User: How does a small helical protein grip a surface that mixes exposed aromatic rings, an open strand edge and a charged arginine? The target is a phage associated protein from Pseudomonadota, possibly just one domain of it.

Target sequence: MVEAKIFILYGAANKGKSTTLNTLFNQICWKFSKFLVFFERHGNGLDFVAVFDHEGQRIGFYSSGDNEYEVRRNLYKLYSHNCDFIFGTSRTRGGSCDAVGCYAELLHGDVNIINWCEKFEPTDEDNERAVKELFKSFKNIINEL

Starting minibinder: MKEKVKKLIEKLQKAKNLSEIEKEVREFVKDYSADEIQEVYDIVKEIGKDEESNFDPITVNIALKFLKELIERRKKEEAAQ

Co-folded model of the target and the binder:
């Protein structure tokens, strides 16, 4: 069994993916901001790329994944920061999710390292469910004490 | 003090990266004692909880990160005097 290294919140446009990633990132920062080593704001909205360094392991985040260009750009940035783990977004199908798959294949030779977390509706309830799932994955990575 | 802190956060929301945010926070508190930086920290935290203020939570969290680091550094400097 292969342990996941890429955690993707996916869904159709306007399902609250970027909002959910922002909420997740904010929750992580309340407890673990001392590990934040890179942050870059994209545009004037909620979009960002960030990297945590926990005991030599690098965990990257990107929030904008609505098209192939955004996903490729964000994955390249995170790769340049030597990220061992990635949390990001994509659409359900098309170029954005294909770019995630290509990255996994190129980096690890295996797309099974991708954990897909679906966003169903732009509701607070669905947002909270997805955040809880992804935050659990993050805590597993850092062996929270 | 609260109005100055709100203007700081507004400026930080325009910053592009971590380094720019750190620079602005450091400059804002450069002449403050550790106790005064603690006051700024408490105000930023209060503002971040106020849903009516509508400040960006990411910016607030990063500001708190740097303020906490600066408080600890300033305490060491003051203890060494």
């Amino acid at each position: 069994m292969v342990e996941a290294k890429i955690f993707i919140l996916y869904g159709a446009a306007n399902k609250g993916k970027s909002t959910t990633l922002n909420t997740l990132f904010n929750q992580i920062c309340w407890k673990f901001s001392k590990f934040l080593v890179f942050f870059e704001r994209h545009g004037n909205g909620l979009d960002f790329v960030a990297v945590f360094d926990h005991e030599g392991q690098r965990i990257g985040f990107y929030s904008s994944g609505d098209n192939e260009y955004e996903v490729r750009r964000n994955l390249y940035k995170l790769y340049s920061h030597n990220c061992d783990f990635i949390f990001g977004t994509s659409r359900t199908r098309g170029g954005s999710c294909d770019a995630v798959g290509c990255y996994a294949e190129l980096l690890h030779g295996d797309v099974n390292i991708i954990n897909w977390c679906e966003k169903f509706e732009p509701t607070d309830e669905d947002n909270e469910r997805a955040v809880k799932e992804l935050f659990k994955s993050f805590k597993n990575i850092i062996n929270e004490l | 003090m609260k109005e100055k802190v709100k203007k700081l956060i507004e400026k930080l929301q325009k910053a592009k990266n971590l380094s720019e945010i750190e620079k602005e926070v450091r400059e804002f508190v450069k002449d403050y004692s550790a106790d005064e930086i603690q006051e700024v920290y408490d105000i930023v935290k209060e503002i971040g909880k106020d849903e009516e203020s509508n400040f960006d939570p990411i910016t607030v969290n990063i500001a708190l990160k740097f303020l906490k680091e600066l408080i600890e550094r300033r305490k060491k400097e003051e203890a060494a005097q």

Expert: It has to cover the greasy parts while giving the polar groups partners. The binder's helix 4 lies against target F25, N26, C29, W30, S33, L36 and F39. Binder L18 rests on the stretch from L36 to F39 and pairs its backbone with F39, while target R41 meets binder D56, T59 and the backbone around the end of helix 1. All structures and binding changes here are computed predictions, not measurements.

User: The first step has this claim: the V44A plus N61V variant and the starting binder bind about equally. True or false?

Expert: False; the variant is predicted to bind better and becomes the running best. Binder N61 hydrogen-bonds to target N26 and touches C29 and W30. Valine gives up the bond but packs against all three, plausibly suiting this largely nonpolar patch. Position 44, in helix 3, makes no lasting target contact either way. The changes come together, so neither gets sole credit.

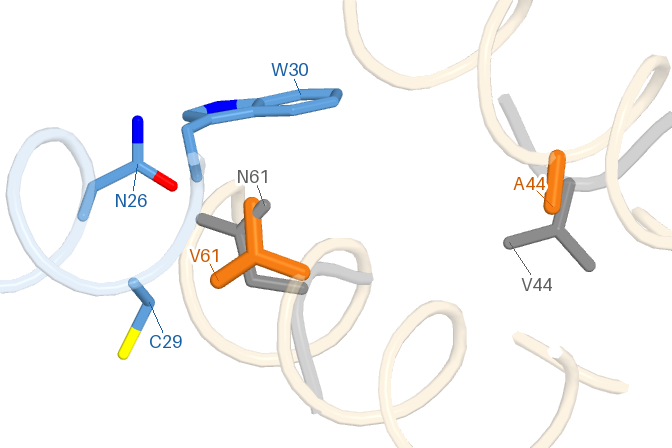
N61V and V44A with target N26, C29 and W30, with old side chains in gray, new ones in orange and target residues in blue. Only one of the repeated predictions is pictured each time, with dashes for its possible hydrogen bonds; the description keeps to bonds found in a majority of the models.

User: L12F with P57A: good idea or bad idea for binding?

Expert: Bad idea; predicted binding drops sharply. Binder L12, in helix 1, reaches target R41 through its backbone, and P57, in helix 4, only grazes N26. The variant has no reliable docked structure. A bulky ring might disturb the binder's own packing, or losing proline might loosen the start of helix 4.

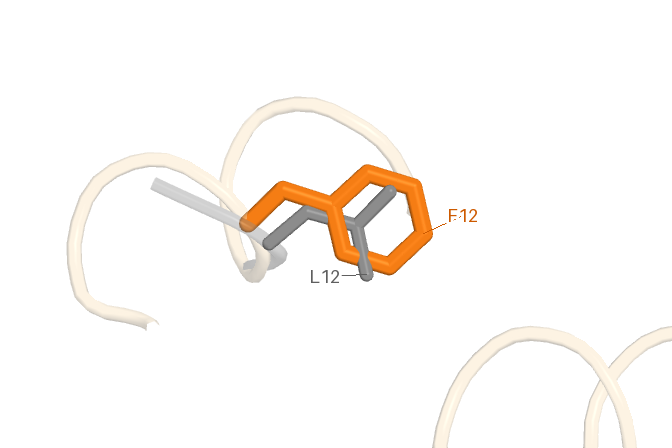
L12F, with no target residue near enough to draw.

User: Imagine a binder that differs from the running best only by I62G. How would its affinity compare?

Expert: Its predicted affinity is much lower. Binder I62 sits in helix 4 against target L36 and F39, and with glycine no convincing complex emerges. Glycine removes that hydrophobic cover and tends to destabilize helices, so either effect could be responsible.

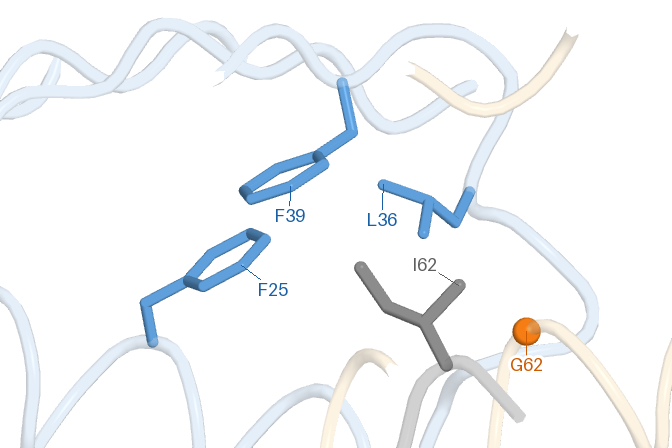
I62G with target F25, L36 and F39.

User: Is it correct to say that Q13E with I58A outperforms the running best?

Expert: Incorrect; it is predicted to underperform. Binder I58, in helix 4, nestles among target N22, F25, F39 and F48, whereas alanine reaches only F25. Binder K65 also loses its hydrogen bond to the backbone of target S33. Position 13, in helix 1, just brushes R41 as either residue, so the emptied pocket is the likelier cause.

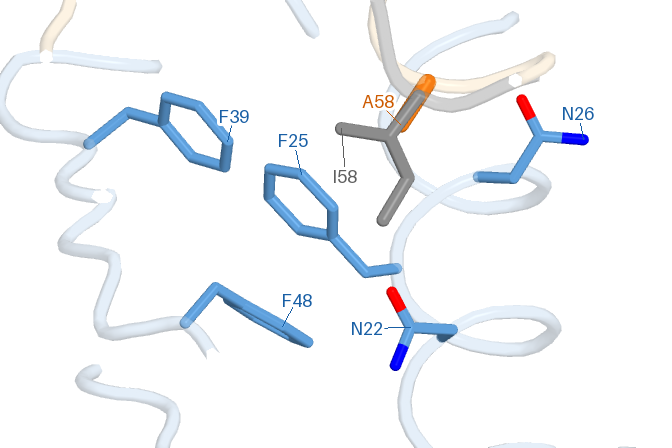
I58A with target N22, F25, N26, F39 and F48.

User: Claim: K16D with K65W binds about as well as the running best. True or false?

Expert: False; it is expected to bind far worse. Binder K16, in a loop, makes a backbone-to-backbone hydrogen bond with target R41. K65, in helix 4, lies against S33 and bonds to its backbone. The variant finds no dependable placement. Tryptophan is a rigid substitute for lysine's flexible, charged arm, but K16D may contribute too.

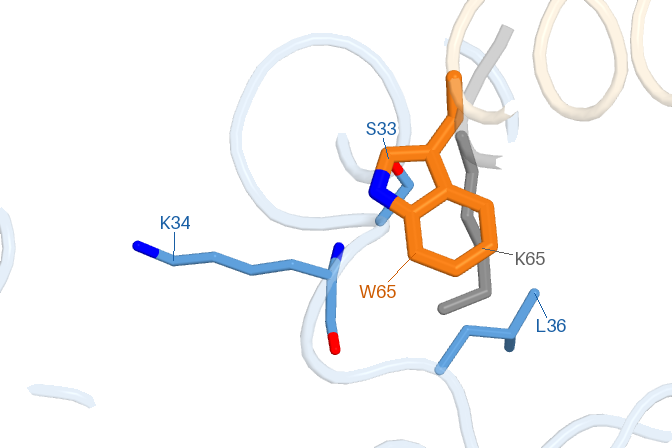
K65W with target S33, K34 and L36.

User: And K65E by itself, good idea or bad?

Expert: Bad; computed binding falls steeply, and the binding arrangement is again uncertain. Lysine can donate a hydrogen bond to a backbone carbonyl such as that of target S33, while charged glutamate cannot. This suggests that a positive donor suits the spot.

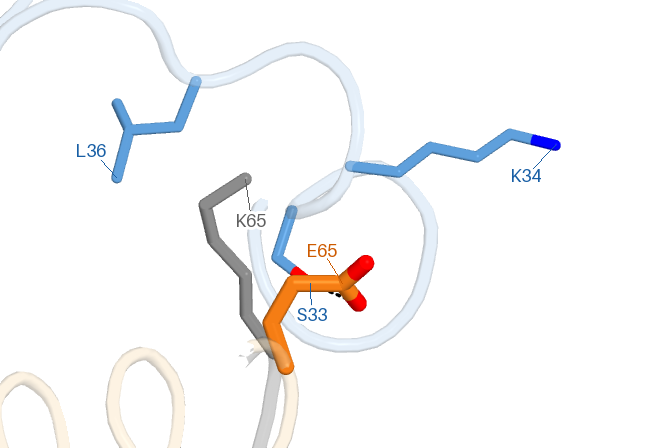
K65E with target S33, K34 and L36.

User: Suppose the only change is A15Q. How does affinity compare?

Expert: Predicted affinity is roughly unchanged, so the running best stays. This binder loop position bonds to target R41 through its backbone, which glutamine does just as alanine does. The longer side chain adds no contact.

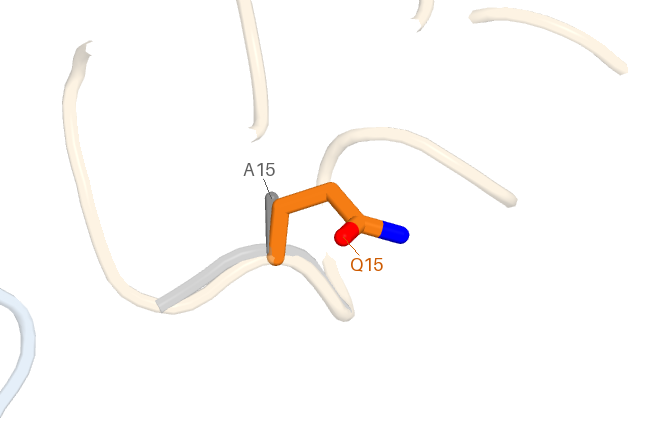
A15Q, with no target residue close enough to show.

User: Would it be correct to say that L12F with I62L beats the running best?

Expert: No; it is predicted to do far worse. The variant has no trustworthy docking, so the fate of binder L12's backbone bond to target R41, and of I62's packing on L36 and F39, is unclear. L12F now appears in two heavy losses, which makes it a suspect, though it has a partner each time.

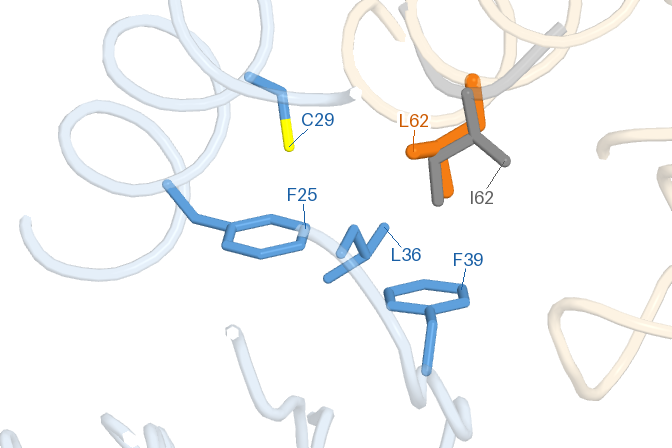
I62L with target F25, C29, L36 and F39.

User: Claim: P57L with I58A is level with the running best. True or false?

Expert: False; modelled binding is worse. Binder position 57 only skims target N26, whether proline or leucine. A58 again keeps F25 but loses N22, F39 and F48, and the bond from binder K65 to target S33 disappears again. The same losses alongside a different partner point toward I58A.

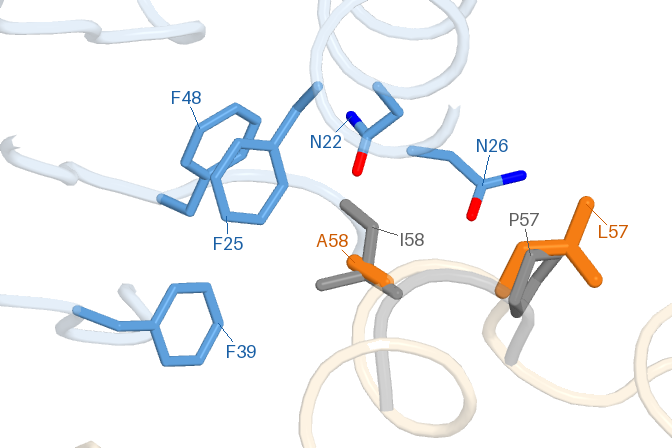
I58A and P57L with target N22, F25, N26, F39 and F48.

User: Is D56M a good idea for binding, or a bad one?

Expert: A bad one; predicted binding drops heavily. Binder D56, in the loop before helix 4, forms a salt bridge with target R41. Methionine cannot, and the binder shifts so that M56 touches W30 and bonds to N26 through its backbone. Binder K16 gains bonds to target G43 and N44, but T59 loses R41, L18 loses F38 and V61 loses W30. The charge pair appears to hold the binder in register.

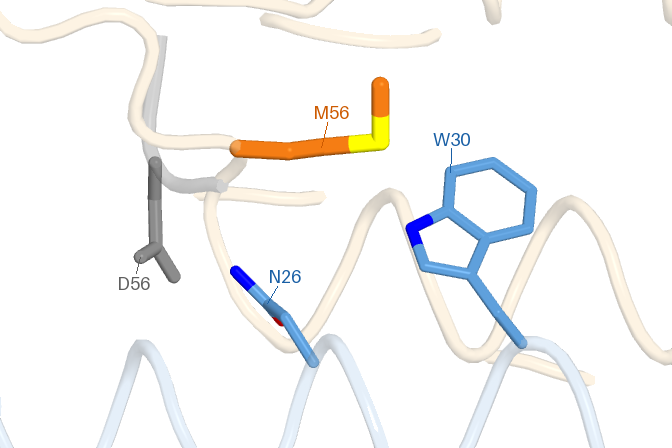
D56M with target N26 and W30, the old binder superimposed on the new pose.

User: Imagine the running best with only K16L and D56S. What happens to affinity?

Expert: It is expected to be lower. Binder L16 keeps the backbone bond to target R41, but S56 hardly reaches that arginine. Serine is short and uncharged, so the missing salt bridge is the likely cost, although K16L is not separated from it.

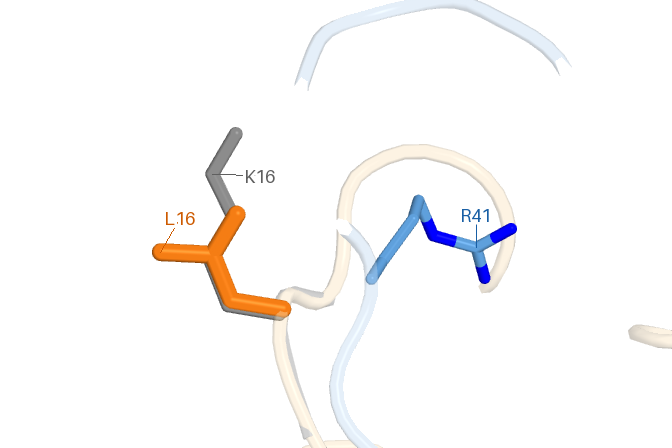
K16L with target R41.

User: Is it correct that I58L outperforms the running best?

Expert: Incorrect; it falls far behind in the prediction. Binder L58 still packs against target F25 and F39 but loses N22 and F48. Leucine is the same size as isoleucine and branches farther from the backbone, so this pocket seems to select for shape as well as greasiness.

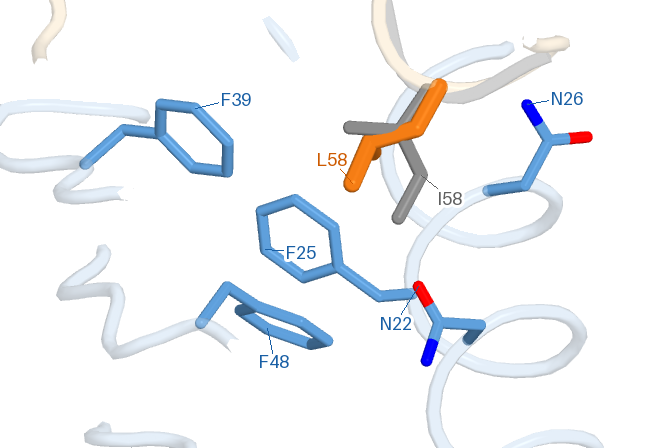
I58L with target N22, F25, N26, F39 and F48.

User: Claim: Q13Y with A15Q binds about as well as the running best. True or false?

Expert: True; predicted binding is about equal, and neither change is kept. Where binder Q13 grazes target R41, tyrosine packs against it and bonds to the backbone of N44. Q15 retains its backbone bond to R41. Binder K49 gains contact with target W30, while L12 loses its bond to R41, so gains and losses may cancel.

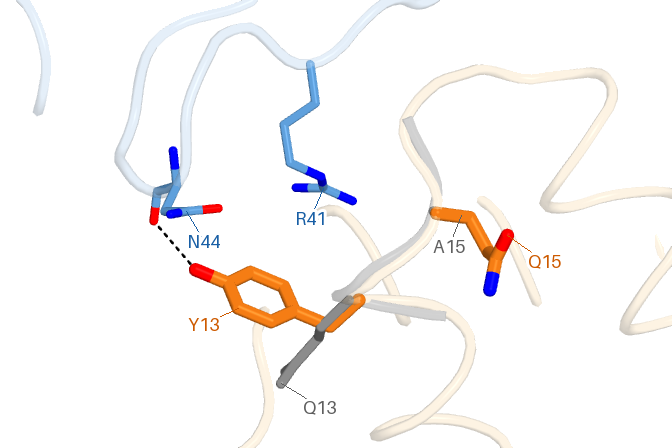
Q13Y and A15Q with target R41 and N44.

User: Q13E with I62L: good idea or bad idea?

Expert: Good idea; predicted affinity rises, and this becomes the running best. Binder E13 still only brushes target R41. L62 keeps F39 but gives up L36, and I58 loses F48, so the contacts do not explain the gain. Glutamate might attract R41 from a distance, and leucine favors helices, but neither change is tested alone. Their earlier losses may therefore owe more to their partners, I58A and L12F.

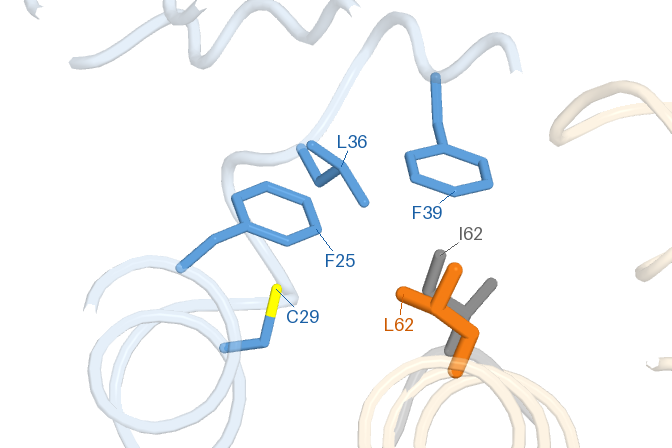
I62L with target F25, C29, L36 and F39.

User: Picture a version that differs only by K45Y. How would it compare?

Expert: It has higher predicted affinity, and Y45 is carried forward. Binder K45, in helix 3, already lies against target W30. Tyrosine keeps that contact, and binder K49 now joins it. An aromatic ring probably covers the broad face of tryptophan better than a flexible lysine does.

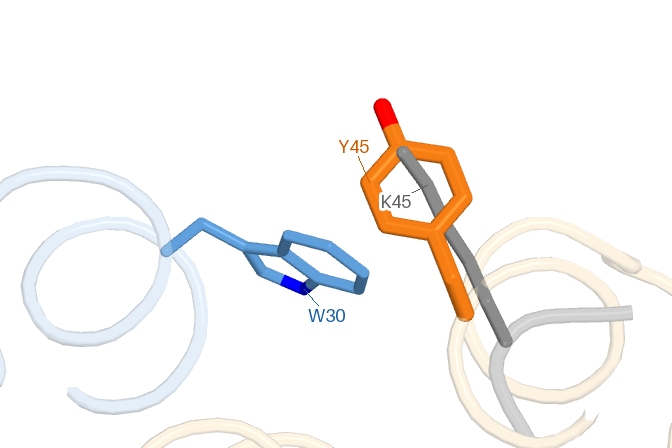
K45Y with target W30.

User: Is it correct to say that E13D improves on the running best?

Expert: Incorrect; it is predicted to bind far worse. Both acids make only glancing contact with target R41, and the one contact lost is between binder I58 and target N26, which hardly explains so large a drop. Aspartate is shorter and less comfortable in a helix, so it may unsettle the end of helix 1.

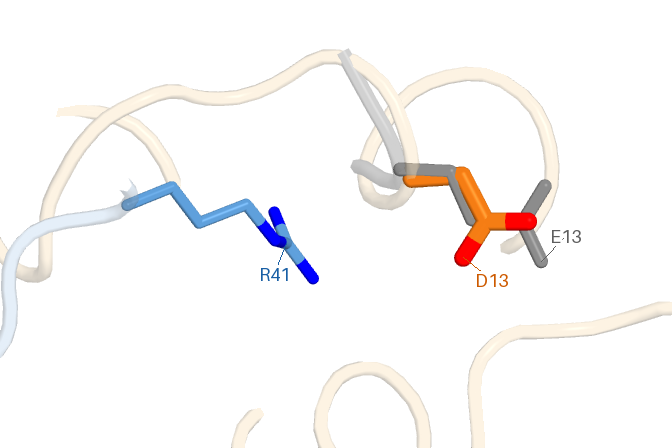
E13D with target R41.

User: Which design is best overall?

Expert: The one carrying Q13E, V44A, K45Y, N61V and I62L. It is predicted to bind far better than the starting binder, with a confidently modelled interface.

Final sequence: MKEKVKKLIEKLEKAKNLSEIEKEVREFVKDYSADEIQEVYDIAYEIGKDEESNFDPITVVLALKFLKELIERRKKEEAAQ

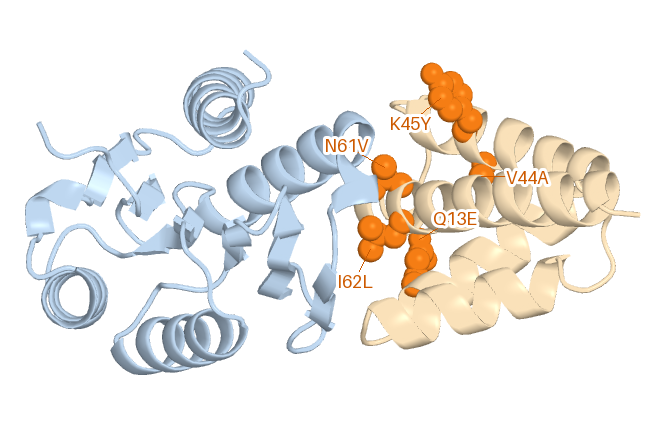
The final complex, with the target in pale blue, the binder in pale orange and side chains that differ from the start as orange spheres.

User: So what does this target want from a binder?

Expert: The predictions favor a closely fitted hydrophobic center. That means isoleucine at binder 58 against target F25 and F39, and a substantial aliphatic side chain such as leucine at 62. Binder L18 and I21 also cover F39, though neither is varied. Around target W30, the favored arrangement has tyrosine at binder 45 and valine at 61, supported by K49 and L64.

At the edges, the predictions favor aspartate at binder 56 to pair with target R41, helped by T59 and the backbone at 12, 15 and 16, and lysine at 65 for the backbone of target S33. Binder 15 accepts alanine or glutamine, and glutamate fares much better than aspartate at 13.

They argue against leucine at 58, glycine at 62, glutamate at 65 and losing the acid at 56. Alanine at 58, phenylalanine at 12 and tryptophan at 65 also look unfavorable, though each appears only alongside another change.